# Antibody edits against ribonuclease VapC

The target is the bacterial ribonuclease VapC: MSHCVLDCSAALSWVLPGESDAATDALLDTVAAAGAVAPALWPFEVANVLLMAERRGRIMPAERQQALVLLGELQIHIDGQAVARAWTDTLALAQVHRLTVYDASYLELAVRLGLPLASRDMELRSAASACGVSLSI

The starting antibody Fv, numbered sequentially along each chain: VH: QVQLVQSGAEVKKPGASVKVSCKAFGYTSRLDYIHWVRQAPGQGLEWVGWILARVGITRYAQKFQGRVTMTRDTSISTAYMELSRLRSDDTAVYYCARTDIFSSAKFDSWGQGTMVTVSS VL: DIQMTQSPSSVSASVGDRVTIACQASQYIGSFLNWYQQRPGKAPQLLIYAATNLESGVPSRFSGSGSGTDFTLTINSLQPEDFATYYCQQPLGGIFTFGGGTKLEIK

The predicted pose of the binder on its target:
């Protein structure tokens, strides 16, 4: 059973320099042991953020690759039903909580599965709290 | 600087197992990988695998899959490599070496090596 | 798995010589290549990382070049302490592969 819905921002805190703290380290320990779930968008967001960090000179190519190796070793399950909900539940949550549809896909997944949402994005955390699925990190 | 200190030499018979330790001293990152690399007498370096010390995730070279187990004890900053069903061609010096996720996958620290001799 | 081929397997040279050592990957590895020096009876030591970057404390007579599949370690003005074995190594995809080594011997 997965521990949480894992946002890109939370996962990237483990692998980008200067972004980890005690809370995100504890999340890594738990996700390594119990797994997580993410919408189909998640791997694209991760890859894009790492590529942009490399292009801006924040990390080297080898560091991007090692980050992807680490994330690939974790039990992060990609949910198969998120696409089907994009124009219904996900869009409705985006409208109500004033999120992008991309961010709302994480919230919809957390609500649907009854799992806490792990994110460092303030707007997404606020919406998760309003829905009773926030995870303090 | 991280220093890696390994356990002493071992002499084993074919079919036995060996467990080598690697203790880290000094500054360590939260995401340190401890690698094991071996070198048979007169031969080149051969990567065996790594363990991510914080969480215990491992990856092994295909050649060793099923015979090697890497573990760690974070309370004493020590990683272990156990190799089972030993053969004479496992005779080698076994090194531990360190990378971290922020250092471009370079082996920046090496242990002194542990000689493992497998003889009939 | 990515195979790493070093050449030559050994080279004889004199103090003051310029020596080049080649390393070839069986597939594209970008700049994901490191070079190590191993003196007899000692653990390897890092010289070059990411194909071209000198590790701290490594003399400037060492240099690395190349990308993709073909890489070169160059030692300018060889010194007595440089007689050792040199290994290339790639870390792509979390699988680490060493070349077969190049032994540099005094002529």
């Amino acid at each position: 059973m997965s521990h949480c819905v894992l946002d890109c921002s939370a996962a990237l805190s483990w692998v980008l320099p200067g972004e980890s703290d005690a809370a995100t380290d504890a999340l890594l320990d738990t996700v390594a042991a119990a797994g997580a779930v993410a919408p189909a968008l998640w791997p694209f967001e991760v890859a894009n953020v790492l590529l942009m960090a490399e292009r801006r000179g924040r990390i080297m190519p080898a560091e991007r690759q090692q980050a992807l190796v680490l994330l690939g070793e974790l039990q992060i399950h990609i949910d198969g039903q998120a696409v089907a909900r994009a124009w219904t539940d996900t869009l409705a949550l985006a409208q109500v909580h004033r999120l992008t549809v991309y961010d709302a896909s994480y919230l919809e997944l957390a609500v649907r599965l009854g799992l806490p949402l792990a994110s460092r994005d303030m707007e997404l955390r606020s919406a998760a709290s309003a829905c009773g699925v926030s995870l303090s990190i | 600087q991280v220093q890696l200190v390994q356990s002493g030499a071992e002499v084993k018979k074919p079919g036995a197992s060996v467990k080598v330790s690697c203790k880290a001293f000094g500054y360590t990152s939260r995401l340190d990988y401890i690698h094991w690399v071996r070198q048979a007498p007169g031969q080149g370096l051969e990567w065996v695998g790594w363990i991510l010390a914080r969480v215990g995730i491992t990856r092994y070279a295909q050649k060793f899959q099923g015979r090697v187990t890497m573990t760690r004890d974070t309370s004493i900053s020590t990683a272990y490599m156990e190799l089972s069903r030993l053969r004479s061609d496992d005779t080698a010096v076994y090194y531990c070496a360190r990378t971290d996720i922020f250092s471009s996958a370079k082996f920046d620290s090496w242990g002194q090596g542990t000689m493992v001799t497998v003889s009939s | 798995d990515i195979q790493m081929t070093q050449s030559p397997s050994s080279v004889s040279a004199s103090v003051g010589d310029r020596v080049t050592i080649a390393c070839q990957a069986s597939q594209y590895i970008g700049s994901f290549l490191n070079w190590y020096q191993q003196r007899p009876g000692k653990a390897p030591q890092l010289l070059i990382y990411a194909a071209t970057n000198l590790e701290s404390g490594v003399p400037s007579r060492f240099s690395g070049s190349g990308s993709g599949t073909d890489f070169t370690l160059t030692i300018n003005s060889l010194q007595p302490e440089d007689f050792a074995t040199y290994y290339c190594q790639q870390p792509l995809g979390g699988i680490f592969t060493f070349g077969g080594g190049t032994k540099l011997e005094i002529k």

All structures and outcomes here are computed rather than measured, so experiments might tell a different story.

## The heavy CDR3 loop

Heavy Ser104 forms a hydrogen bond with target Glu63. What follows from changing heavy Ser104 to Tyr?

Prediction: The mutant comes out far behind, and the starting design remains the parent sequence. The antibody cannot be placed reliably on the target. The ring may be hard to accommodate, but there are no contacts to confirm this.

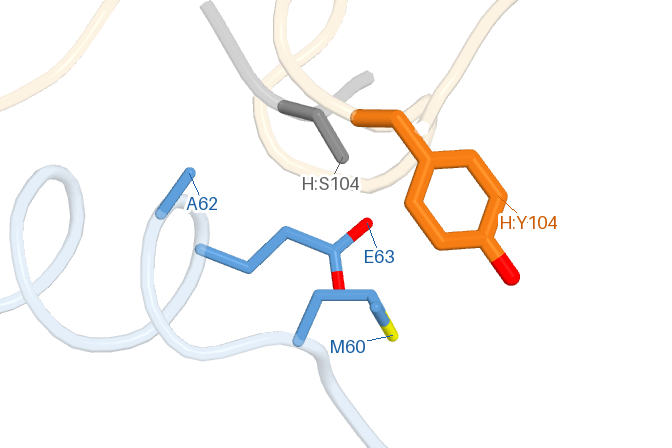
Heavy Ser104 to Tyr, with the old side chain in gray, the new one in orange, and target Met60, Ala62 and Glu63 in blue. These views use one predicted model apiece and draw its polar contacts as dashes; a bond that most other predictions lack is treated as absent in the text.

Heavy Ile101 rests against target Val15, Gln66 and Leu70. How does heavy Ile101 to Glu fare?

Prediction: The modelled interface deteriorates sharply. Glu101 only grazes target Glu63, and heavy Phe102 loses target Val15, although heavy Arg30 gains a hydrogen bond to the backbone of target Trp14. A carboxylate probably suits neither the largely nonpolar patch nor its acidic neighbour.

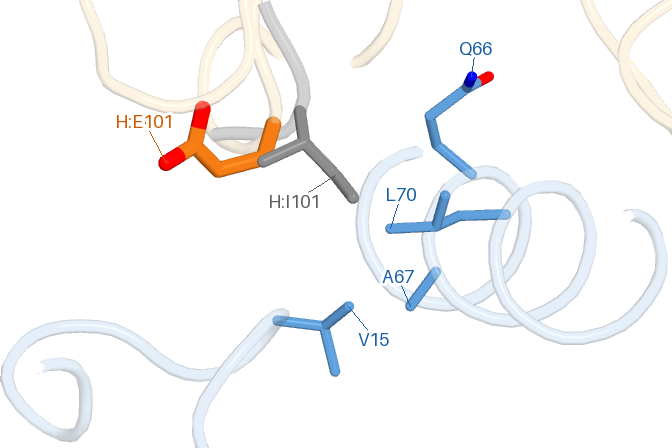
Heavy Ile101 to Glu, beside target Val15, Gln66, Ala67 and Leu70.

Return to the serine that bonds to target Glu63. What about heavy Ser104 to His?

Prediction: Binding is expected to be weaker. His104 keeps a hydrogen bond to target Glu63 and also meets target Met60. Heavy Arg30 trades its packing against target Asp25 for contact with target Trp14, including a bond to its backbone. The ring may shift the fit elsewhere.

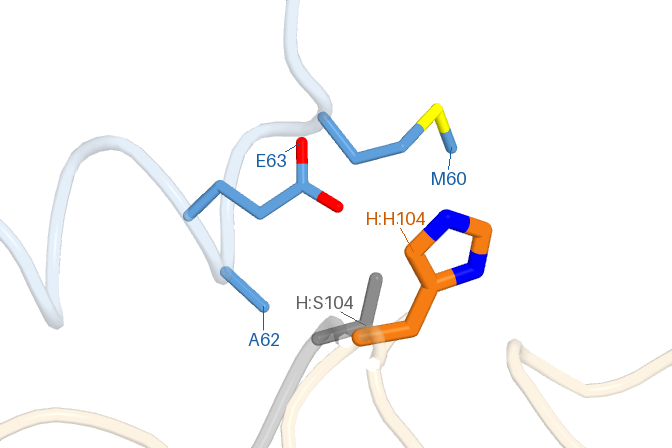
Heavy Ser104 to His, beside target Met60, Ala62 and Glu63.

An amide can also donate hydrogen bonds, as this serine does to target Glu63. What does heavy Ser104 to Asn do?

Prediction: The mutant is far inferior by the score and has no dependable docked arrangement. Asn is smaller than His yet fares worse, so size alone cannot explain the series. Serine's particular bonding geometry may matter.

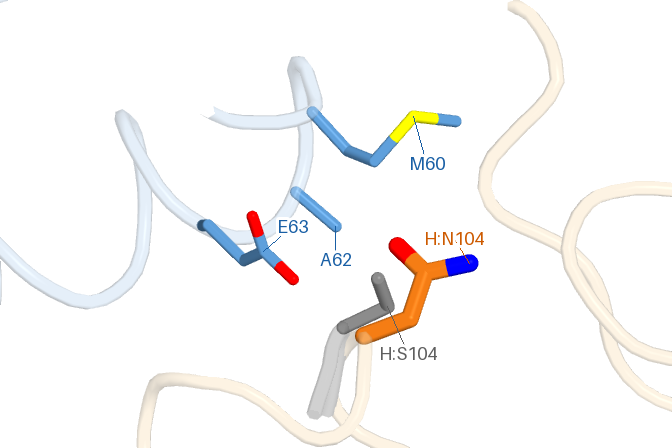
Heavy Ser104 to Asn, beside target Met60, Ala62 and Glu63.

## The light chain near target Met60

Light Tyr49, in the framework, has no consistent contact with the target. What comes of light Tyr49 to Arg?

Prediction: The edit is predicted to be very harmful. Arg49 merely brushes target Met60, while heavy Ser104 loses its bond to target Glu63 and light Phe32 loses target Ala62. The tyrosine may support the neighbouring loops.

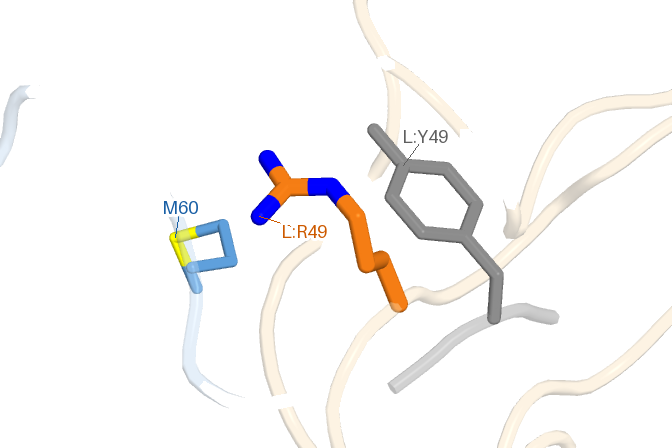
Light Tyr49 to Arg, beside target Met60.

Nearby in CDR2, light Asn53 just reaches target Met60. What comes of light Asn53 to Arg?

Prediction: The modelled interface improves, and this mutant becomes the parent sequence. Arg53 lies against target Met60. Since methionine is uncharged, the benefit probably comes from arginine's reach and packing surface.

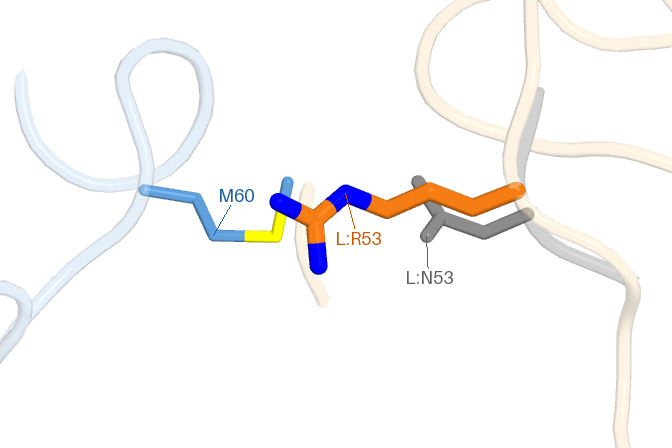
Light Asn53 to Arg, beside target Met60.

## The heavy CDR2 and CDR3 loops

Heavy Arg54 forms salt bridges with target Asp25 and Asp29. Heavy Ile101 contacts target Val15, Gln66 and Leu70, and heavy Phe102 covers target Val15, Leu16 and Pro17. What happens when heavy Arg54 to Lys, Ile101 to Val and Phe102 to Ala come together?

Prediction: Computed binding is much weaker, and no reliable complex emerges. Shrinking both nonpolar side chains plausibly removes buried surface, and lysine may not reproduce arginine's bridges. No single edit can be blamed.

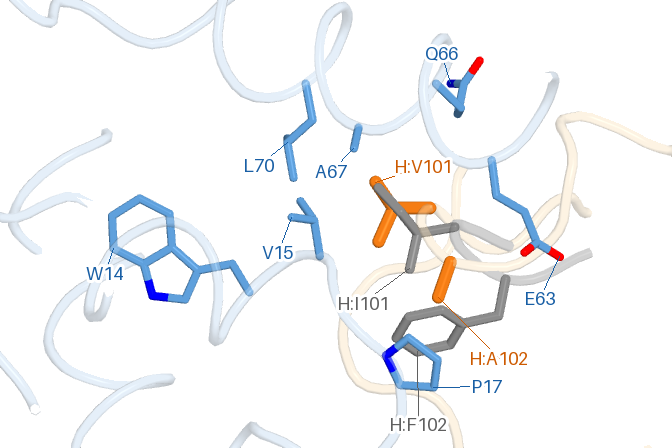
Heavy Ile101 to Val and Phe102 to Ala, among target residues including Val15, Pro17, Gln66 and Leu70.

Consider the ring over target Val15, Leu16 and Pro17 by itself. What is the effect of heavy Phe102 to Lys?

Prediction: This mutant falls far behind the parent sequence. Lys102 only skims target Pro17 and Glu63, and heavy Ile101 loses target Leu70. A flexible, charged chain seems a poor substitute for a broad ring on this hydrophobic surface.

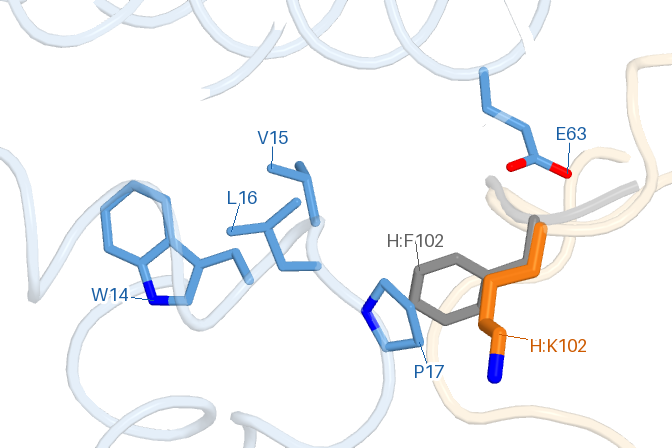
Heavy Phe102 to Lys, beside target Trp14, Val15, Leu16, Pro17 and Glu63.

In CDR2, heavy Ile57 leans on target Glu73. Where does heavy Ile57 to Tyr lead?

Prediction: The result is greatly inferior by the score. Yet Tyr57 touches target Ala32, Glu73 and Leu74, and hydrogen bonds to the backbone of that alanine. These added contacts do not explain the loss.

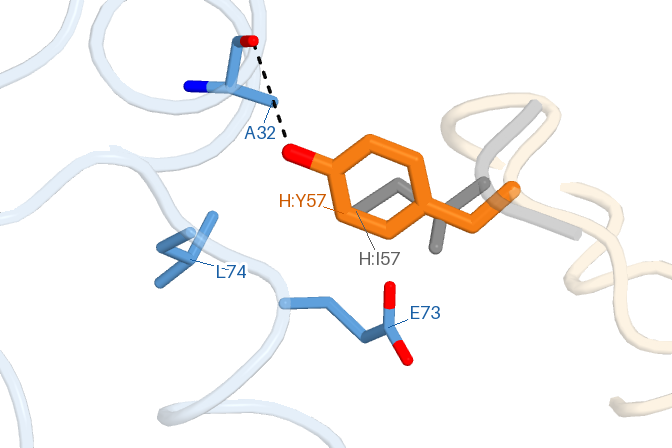
Heavy Ile57 to Tyr, beside target Ala32, Glu73 and Leu74.

## Along the target helix from Pro61 to Glu73

Light Gly94, in CDR3, makes faint contact with target Val69. What does light Gly94 to Ser change?

Prediction: The edit is predicted to be helpful and joins light Arg53 in the parent sequence. Ser94 only brushes target Val69 and Glu73, but heavy Trp50 now settles against target Glu73. The effect may be indirect, with the less flexible serine steadying the loop.

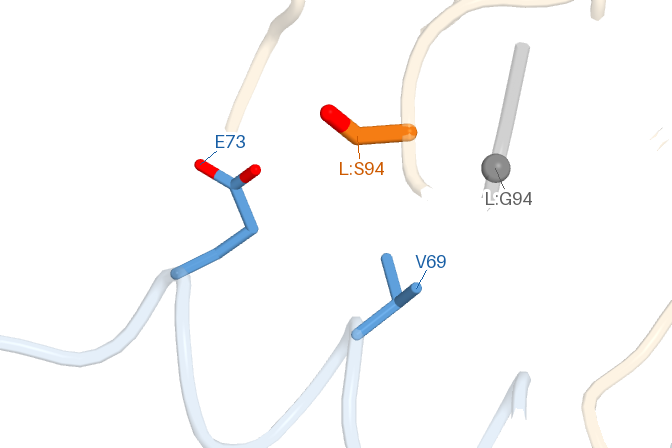
Light Gly94 to Ser, beside target Val69 and Glu73.

Heavy Ile101 sits against target Val15, Gln66 and Leu70. Light Phe32, in CDR1, covers target Pro61, Ala62 and Gln65, while light Pro91, in CDR3, grazes target Gln66. How does the combination of heavy Ile101 to Leu, light Phe32 to Leu and light Pro91 to His fare?

Prediction: Modelled binding is stronger, and all three edits enter the parent sequence. Heavy Leu101 keeps target Val15 and Gln66 but not Leu70, and light Leu32 keeps the ring's partners. The backbones of light His91 and Leu92 hydrogen bond to target Gln66 and Gln65, respectively, and light Phe96 meets target Gln66. Replacing proline may free the loop to make these bonds, though no edit's contribution is isolated.

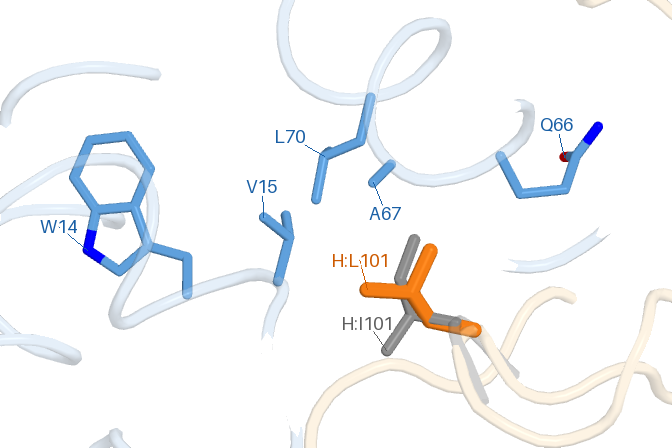
Heavy Ile101 to Leu, beside target Trp14, Val15, Gln66, Ala67 and Leu70.

Heavy Arg59, in CDR2, lies along target Glu73 and forms a salt bridge with it. What follows from heavy Arg59 to Phe?

Prediction: The mutant comes out about level, so the parent sequence stays. Phe59 still touches target Glu73, without the bridge. Heavy Arg30 loses its packing against target Asp25, and light His91 its bond to target Gln66. The charge pair appears dispensable, perhaps because water competes for it.

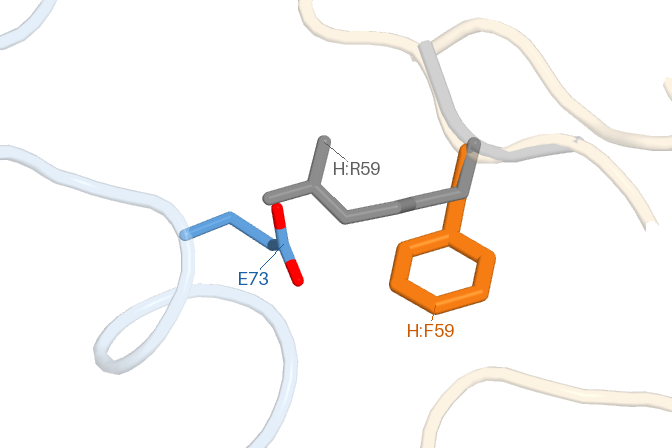
Heavy Arg59 to Phe, beside target Glu73.

Light Leu92 bonds through its backbone to target Gln65. What about light Leu92 to His?

Prediction: The edit is predicted to be harmless, but offers no clear gain and is not kept. The same hydrogen bond persists, probably because it does not involve the side chain.

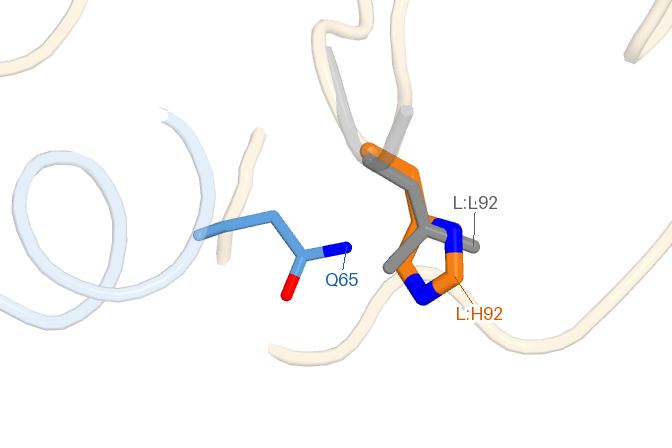
Light Leu92 to His, beside target Gln65.

Light Ala50, in CDR2, scarcely reaches target Met60. How does light Ala50 to Met compare?

Prediction: Computed binding is about the same, and the parent sequence is retained. Met50 contacts target Pro61 and Ala62, while light Phe96 loses target Gln66. The gain and loss may cancel.

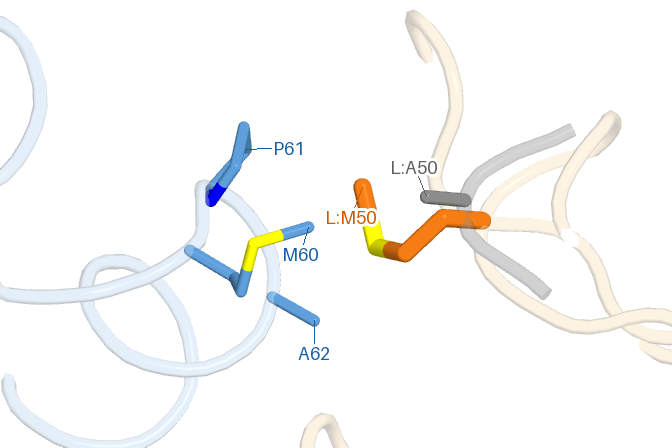
Light Ala50 to Met, beside target Met60, Pro61 and Ala62.

## The whole interface

The best design carries heavy Ile101 to Leu, together with light Phe32 to Leu, Asn53 to Arg, Pro91 to His and Gly94 to Ser. It comes out far ahead of the start in the prediction, with a confidently modelled interface.

Its sequence: VH: QVQLVQSGAEVKKPGASVKVSCKAFGYTSRLDYIHWVRQAPGQGLEWVGWILARVGITRYAQKFQGRVTMTRDTSISTAYMELSRLRSDDTAVYYCARTDLFSSAKFDSWGQGTMVTVSS VL: DIQMTQSPSSVSASVGDRVTIACQASQYIGSLLNWYQQRPGKAPQLLIYAATRLESGVPSRFSGSGSGTDFTLTINSLQPEDFATYYCQQHLGSIFTFGGGTKLEIK

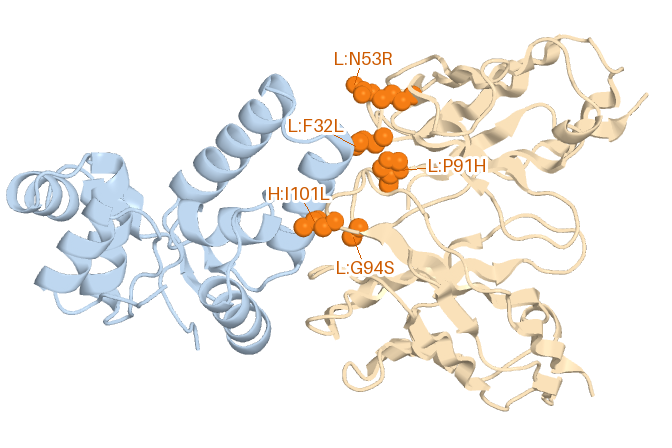
The final complex, with the target in pale blue, the antibody in pale orange, and side chains that differ from the start as orange spheres.

The predictions favor nonpolar side chains over target Val15, Leu16 and Pro17: Leu or Ile at heavy 101 and Phe at heavy 102. Beside them, they prefer heavy Ser104 as the partner of target Glu63. Heavy Arg30 and Arg54 pair with target Asp25 and Asp29, though neither is tested alone. Heavy Trp50, Ile57 and Arg59 surround target Glu73, where Phe serves about as well as Arg at position 59.

On the light chain, the predictions favor the long Arg53 against target Met60, Ser over Gly at 94, and a CDR3 backbone that bonds to target Gln65 and Gln66. A nonpolar residue at light 32 covers target Pro61 and Ala62.

They argue against charge at heavy 101 or 102, larger replacements for heavy Ser104, Tyr at heavy 57, and Arg in place of the framework's light Tyr49.